Target, archaeal translation initiation factor 1A (possibly a single domain): MGKRQIKNESALKKIKLPETQEEMFGRVIKMMGGENVMVKCSDNIARRGRIRGKLKRRVWIRDNDVVIIAPWEFGKEQRGDILWRYTLPQVDWLKQNKYIPLDF

Starting minibinder: QEEKELEKIYKKLKKAFKKIRKLKLPEAYYKFNVEYRRAKRAGPNKLKELKKVYKKMKKYLKKVLSQ

The predicted pose of the binder on its target:
């Protein structure tokens, strides 16, 4: 019952989720160099995702990572901003809790 | 005129998604969000397809809340 259990619950409770219906899950299918990746989004559209500088400094994004992407507006919806990258345990948690399908 | 109807349906959809999220129904949220994104890309049929998604969400919510 010590701190280890409480800390693990708090970490899981802080997992970032899409905050609006305009944000969605996606899977990185190709590194495009620079600040860009190609993402197959949950709506089956491949989009060019831009990695924000703040996120780029914190995490390393690779092929097959699951991310949150926000598509751009006004005819630029084949591009988007990468808002978050999940670790493998976090992806498992998302699947177990039905935020994404098991075959995502 | 159609633009005003689009604004109305977007607001209705936003409220429906918020309600599903409050009820902690993540599987339904995901499925409806996929349909929502597809409807947004329906070109000339966008308004019709968005209305279809909303109707499905309302039926789902009515069913869930009656249990």
């Amino acid at each position: 019952m010590g701190k280890r259990q409480i800390k693990n619950e708090s970490a899981l409770k802080k997992i970032k989720l899409p905050e609006t219906q305009e944000e969605m899950f996606g899977r990185v299918i190709k590194m495009m160099g620079g600040e860009n990746v190609m993402v197959k989004c949950s709506d089956n559209i491949a989009r060019r995702g831009r990695i924000r500088g703040k996120l780029k400094r914190r995490v390393w994004i690779r092929d097959n990572d699951v991310v949150i992407i926000a598509p751009w507006e006004f005819g630029k919806e084949q591009r988007g901003d990468i808002l978050w990258r999940y670790t493998l345990p976090q992806v498992d948690w998302l699947k177990q809790n039905k935020y994404i399908p098991l075959d995502f | 005129q159609e633009e005003k109807e689009l604004e109305k349906i977007y607001k209705k959809l936003k409220k429906a998604f918020k309600k599903i999220r409050k009820l902690k129904l993540p599987e339904a949220y995901y499925k409806f969000n996929v349909e929502y994104r597809r409807a947004k890309r329906a070109g000339p049929n966008k308004l019709k397809e968005l209305k279809k998604v909303y109707k499905k969400m309302k039926k789902y919510l009515k069913k869930v809340l009656s249990q």

All structures and effects on binding were computed, not measured.

## Variant 1

The binder mutations p.Pro26Ile and p.Arg37Lys together were predicted to impair binding severely relative to the starting design, the initial reference. In helix 2, Pro26 had rested against target Lys98 and Tyr99, while Arg37 had formed a salt bridge with target Glu22 and contacted Met24 and Asp43. The variant could not be placed reliably, and the two effects were inseparable.

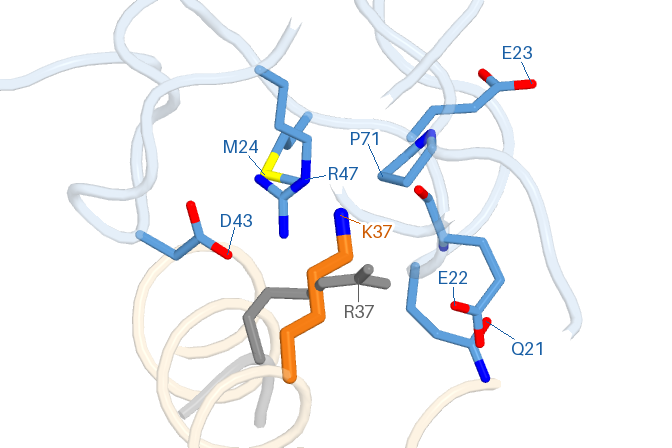
p.Arg37Lys overlaid on the earlier pose near target Glu22, Met24 and Asp43, with the old side chain gray, the new one orange and target residues blue. Each close-up shows one of several predicted models, with close polar atoms joined by dashes; the text follows the consensus of the predictions, so the two can differ.

## Variant 2

p.Arg38Asn, in helix 2, was predicted to improve binding greatly and became the reference. Neither side chain contacted the target consistently. Elsewhere, binder Tyr29 gained a hydrogen bond to the target Gln21 backbone, while binder Arg21 and Glu27 lost theirs to target Pro18 and Lys98, respectively. These shifts did not clearly explain the gain.

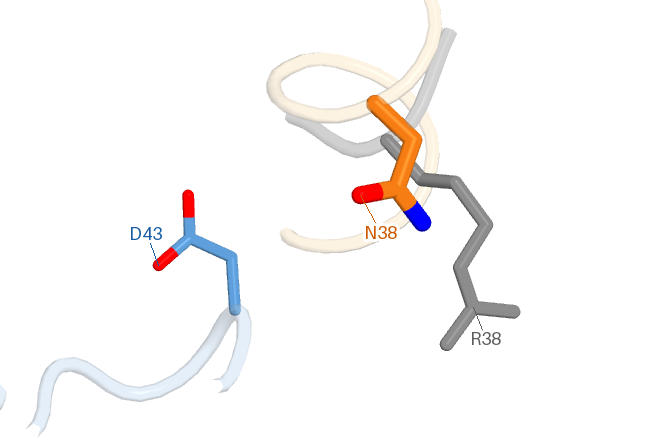
p.Arg38Asn with target Asp43.

## Variant 3

For p.Glu27Arg, in helix 2, the predicted effect was strongly negative. Glu27 had lain against target Lys98, so the mutation put a positive charge near another. Without a dependable model of the complex, however, the cause remained uncertain.

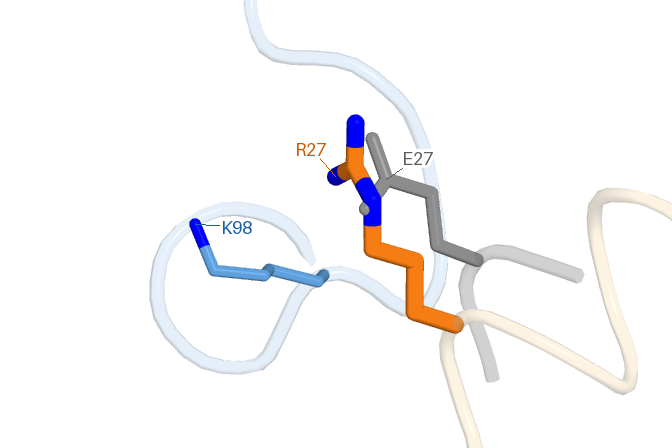
p.Glu27Arg with target Lys98.

## Variant 4

p.Tyr36Leu was predicted to destabilize the complex markedly. Tyr36, in helix 2, had covered target Gln21 and Glu22 and hydrogen-bonded to the latter. No reliable arrangement emerged with leucine, which lacks both the flat ring and the hydroxyl.

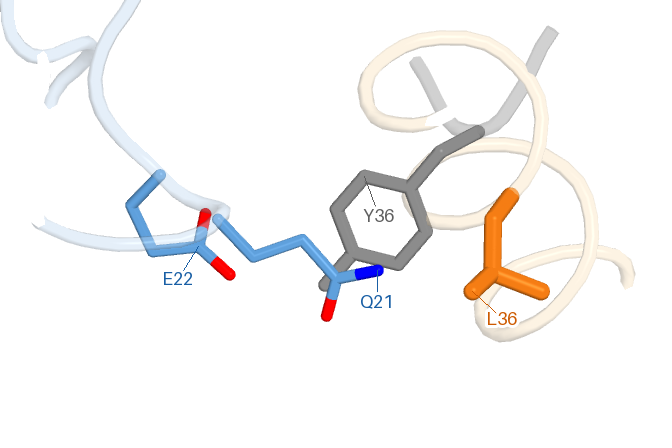
p.Tyr36Leu with target Gln21 and Glu22.

## Variant 5

A large impairment of binding was predicted for p.Arg41Val, in helix 2. Although close to the like-charged target Arg47, Arg41 had formed a salt bridge with target Asp43 and contacted Ile45. The variant's placement was uncertain, but short, uncharged valine could not have kept that bridge.

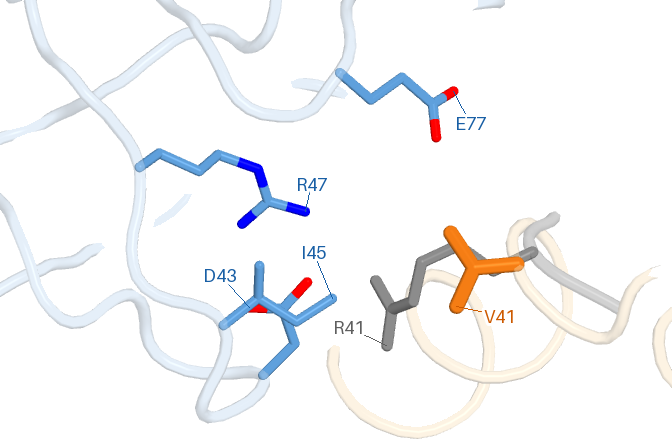
p.Arg41Val with target Asp43, Ile45 and Arg47.

## Variant 6

p.Tyr29Trp was predicted to stabilize the complex and was carried forward. This helix 2 position exchanged a hydrogen bond to the target Gln21 backbone for packing against Pro18, Thr20 and Gln21, suggesting that the broader indole suited this loop. In helix 1, binder Arg21 also gained contact with target Leu17 and recovered its bond to the Pro18 backbone.

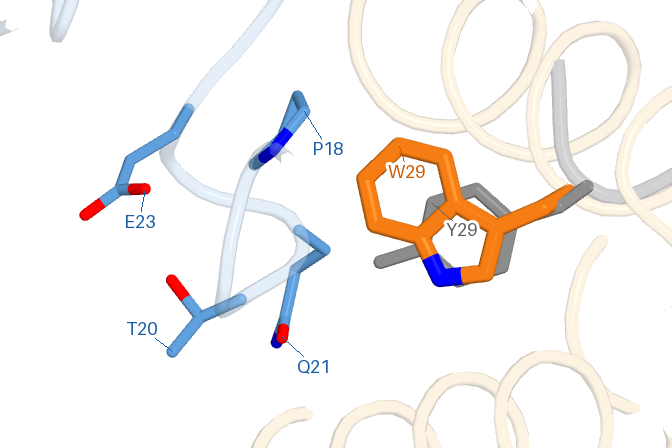
p.Tyr29Trp with target Pro18, Thr20 and Gln21.

## Variant 7

The predicted effect of p.Tyr10Ile, in helix 1, was neutral, and the reference was retained. Tyrosine had only grazed target Gln21, and isoleucine made similarly faint contact with Gln21 and Glu22. The ring apparently contributed little.

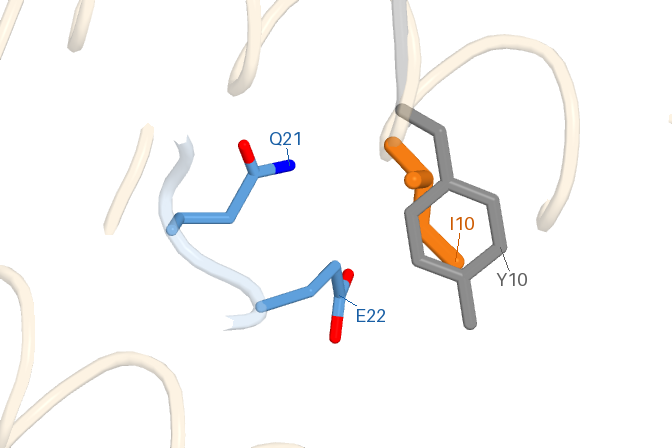
p.Tyr10Ile with target Gln21 and Glu22.

## Variant 8

With p.Tyr36Lys, binding was predicted to be greatly impaired. Lysine could in principle have paired with target Glu22, yet the complex was not modelled convincingly. As with leucine, losing tyrosine's ring against target Gln21 and Glu22, or its hydrogen bond, was a plausible cause.

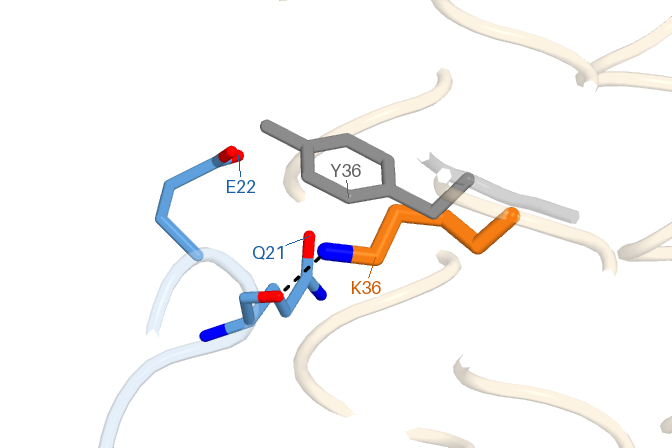
p.Tyr36Lys with target Gln21 and Glu22.

## Variant 9

p.Lys48Ile was predicted to leave binding essentially unchanged and was not adopted. Consistent with this, neither residue at this helix 3 position made lasting contact with the target.

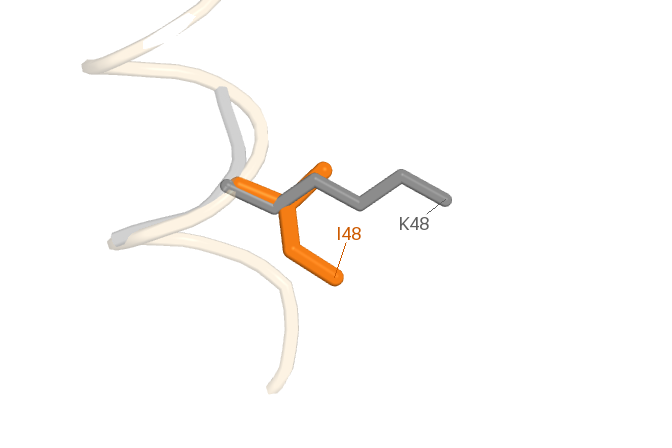
p.Lys48Ile, with no target residue close enough to be drawn.

## Variant 10

Substantial destabilization of the complex was predicted for p.Asn33Arg, in helix 2. Asparagine had hydrogen-bonded to the target Gln21 backbone; arginine instead lay against Gln21 and bonded to the Thr20 and Glu23 backbones. Binder Trp29 traded target Thr20 and Gln21 for Phe25 and Tyr99, and binder Arg37 lost its bond to the target Glu22 backbone. The longer side chain seemed to disturb its neighbours at a cost that new contacts did not repay.

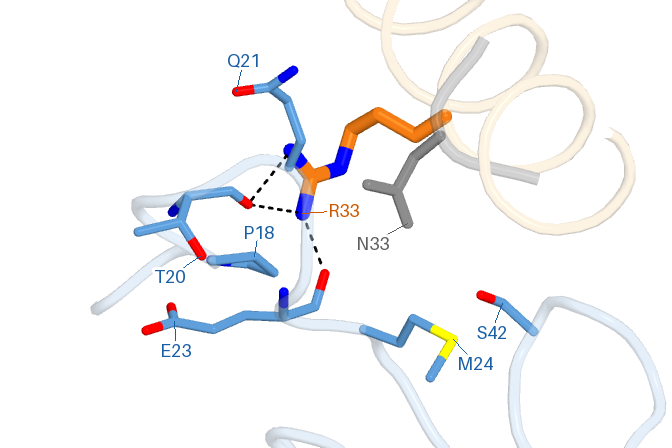
p.Asn33Arg with target Thr20, Gln21 and Glu23.

## Variant 11

p.Phe17Ile had a strongly negative predicted effect. Phe17 had extended from helix 1 to meet target Gln21. The variant yielded no trustworthy arrangement, perhaps because branched isoleucine could not supply the ring's reach and flat surface.

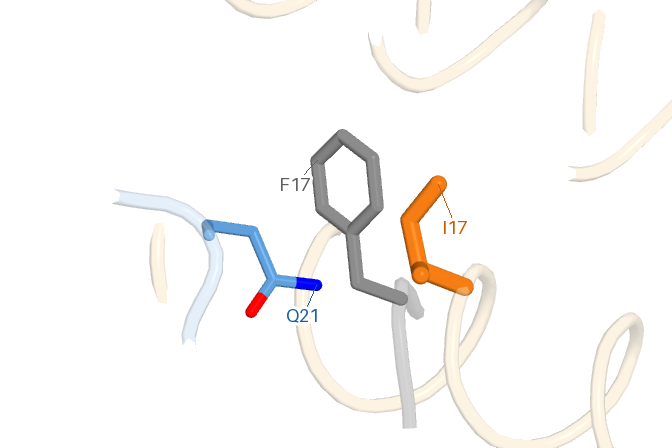
p.Phe17Ile with target Gln21.

## Variant 12

Combining p.Arg21Leu and p.Arg37Lys was predicted to impair binding severely. Binder Arg21 had contacted target Leu17 and donated a hydrogen bond to the Pro18 backbone, which leucine's side chain cannot do. Binder Arg37 had bonded to both the side chain and backbone of target Glu22 and touched Met24, Asp43 and Pro71. The new contacts could not be established, nor either mutation singled out.

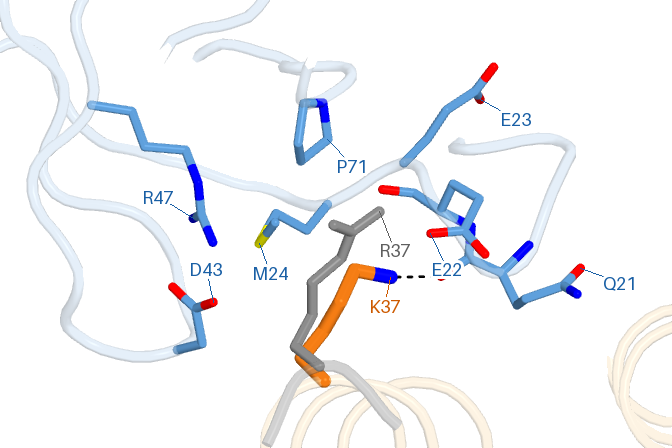
p.Arg37Lys with target Glu22, Met24, Asp43 and Pro71.

## Variant 13

Together, p.Tyr10Glu and p.Arg37His were predicted to improve binding, and both entered the reference. Glu10 replaced a marginal contact with hydrogen bonds to target Gln21, despite the nearby negative charge of Glu22. His37 gave up arginine's salt bridge but bonded to the target Gln21 and Glu22 backbones, kept the contacts with Met24, Asp43 and Pro71, and removed a positive charge near Arg47.

Binder Asn33 gained a bond to the target Glu23 backbone, while binder Tyr36 lost its hydrogen bond and Lys40 its salt bridge to target Glu22. The added hydrogen bonding may have outweighed these losses, although neither mutation could be credited alone.

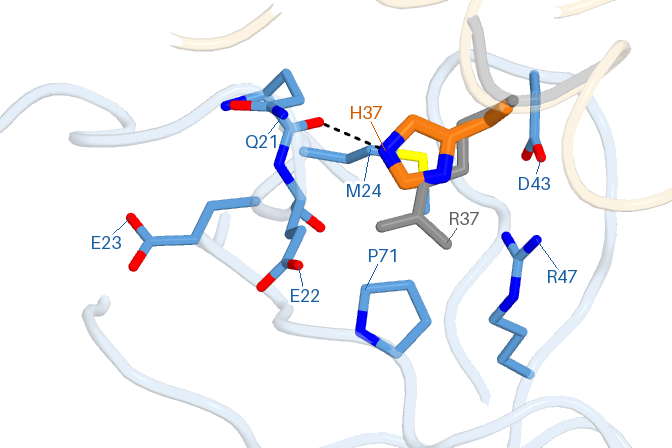
p.Arg37His with target Gln21, Glu22, Met24, Asp43, Arg47 and Pro71.

## Variant 14

No appreciable change in binding was predicted for p.Glu27Asp, and the reference stood. Packing against target Lys98 gave way to a hydrogen bond between the two backbones, which needs no particular side chain.

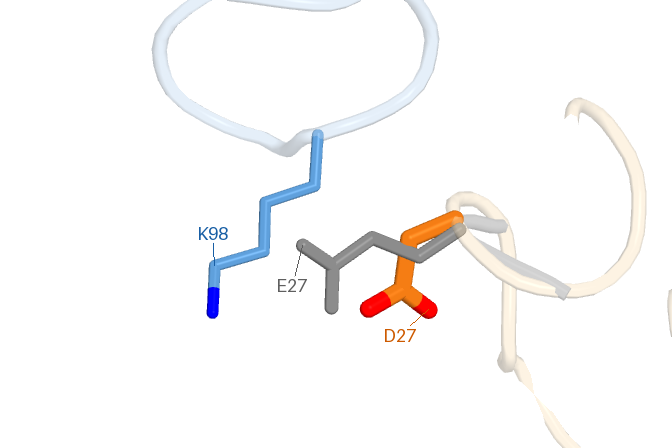
p.Glu27Asp with target Lys98.

## Variant 15

The pair p.Leu13Ile and p.Tyr30Glu was predicted to destabilize the complex greatly. In helix 1, Ile13 made fuller contact with target Gln21 than leucine had. In helix 2, Tyr30 had nestled among target Phe25, Ser42, Ile100, Pro101 and Phe104, whereas glutamate only hydrogen-bonded to Ser42. Binder Asn33 and His37 also lost bonds to the target Glu23 and Glu22 backbones, respectively. Replacing a ring with a charge in this largely hydrophobic patch was the likelier cause, though it was not tested alone.

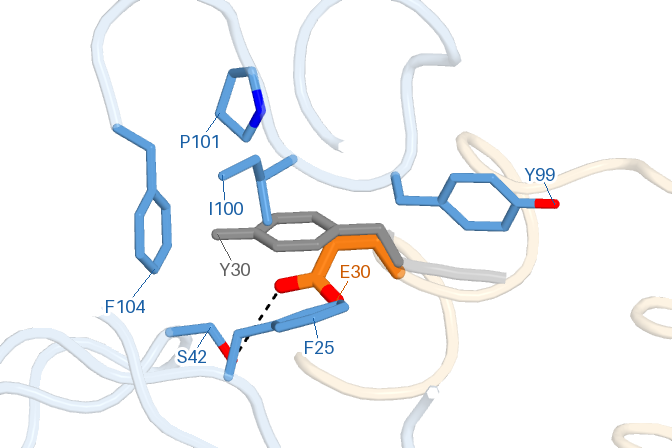
p.Tyr30Glu with target Phe25, Ser42, Ile100, Pro101 and Phe104.

## Variant 16

For p.Tyr30Val, the predicted effect was negative. Valine only brushed target Phe25 and Tyr99, losing tyrosine's extensive packing. Hydrophobicity alone therefore appeared insufficient without a side chain large enough to fill the patch.

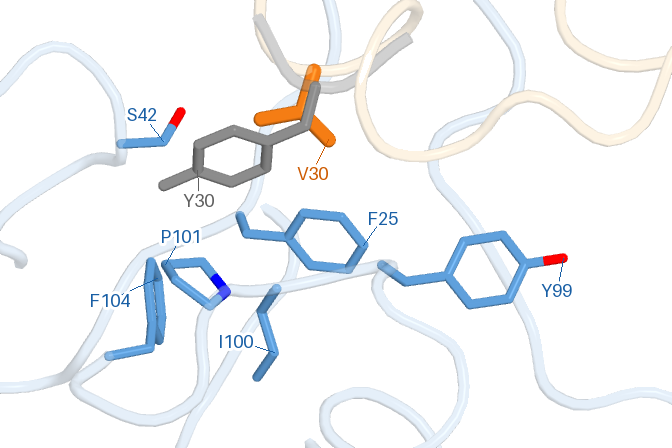
p.Tyr30Val with target Phe25, Tyr99, Ile100, Pro101 and Phe104.

## Variant 17

p.Glu27Arg, introduced into the current reference, was predicted to have little effect on binding and was not kept. Like glutamate, arginine lay against target Lys98, despite their like charges. Repulsion alone thus could not account for variant 3, and the effect seemed to depend on the rest of the binder.

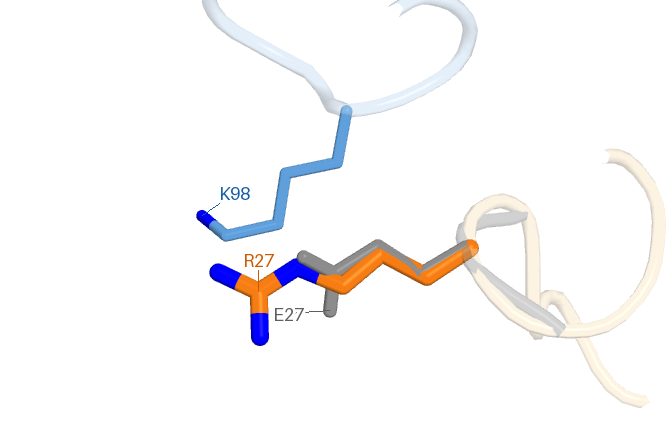
p.Glu27Arg with target Lys98.

## Variant 18

p.His37Lys was predicted to impair binding. Lysine formed a salt bridge with target Glu22, and binder Tyr36 and Lys40 regained their interactions with that residue. However, histidine's bond to the target Gln21 backbone and contact with Pro71 disappeared, as did the bond from binder Asn33 to the target Glu23 backbone. Shape and backbone bonding appeared to matter more here than charge pairing.

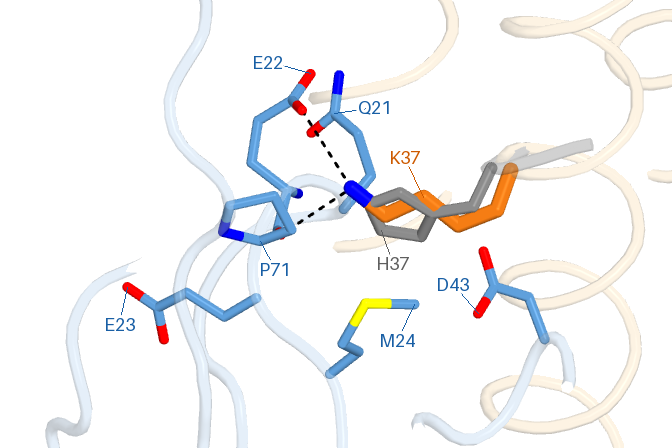
p.His37Lys with target Gln21, Glu22, Glu23 and Pro71.

## Variant 19

The complex was predicted to be about equally stable with p.Glu27Ala, which was not adopted. Like aspartate, alanine replaced packing against target Lys98 with a hydrogen bond between backbones, suggesting that the glutamate side chain was dispensable in this reference.

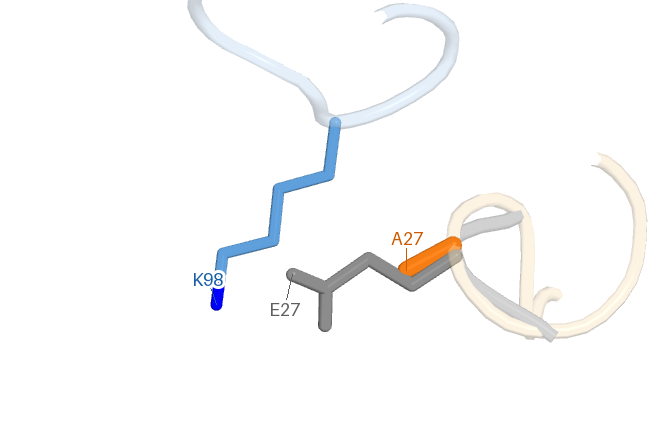
p.Glu27Ala with target Lys98.

## Final design and target preferences

Variant 13 was the best overall, carrying p.Tyr10Glu, p.Tyr29Trp, p.Arg37His and p.Arg38Asn. Its interface was modelled confidently, and its predicted binding was much better than that of the starting design.

Final sequence: QEEKELEKIEKKLKKAFKKIRKLKLPEAWYKFNVEYHNAKRAGPNKLKELKKVYKKMKKYLKKVLSQ

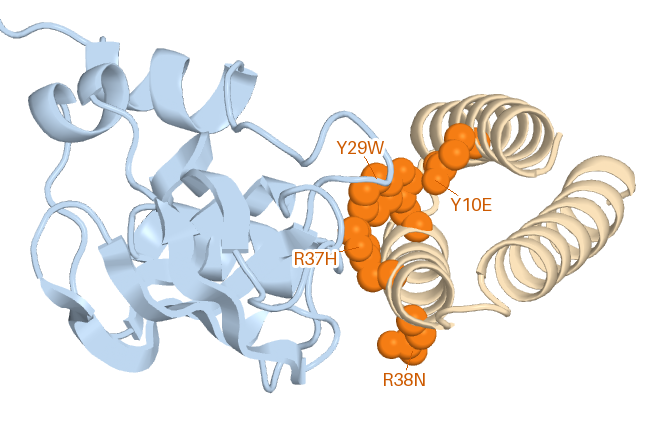
The final complex, with the target pale blue, the binder pale orange and side chains differing from the start as orange spheres.

The predictions favored an interface carried by binder helix 2, with support from helix 1. Large aromatic side chains were preferred at binder Tyr30, in the target's Phe25, Ile100, Pro101 and Phe104 patch, and at Phe17, Trp29 and Tyr36, along the target loop from Pro18 to Glu22. That loop's backbone suited compact hydrogen-bonding residues, Asn33 and His37, while binder Arg41 supplied a long, positive partner for target Asp43. Asn38 was favored for unclear reasons. Support for binder Glu10, Arg21 and Pro26 came only from paired mutations.

The predictions argued against removing these aromatic rings, lengthening residue 33 to arginine, placing lysine at 37 or replacing Arg41 with a short hydrophobic residue. Binder position 48 tolerated isoleucine, and position 27 accepted varied side chains in the final background.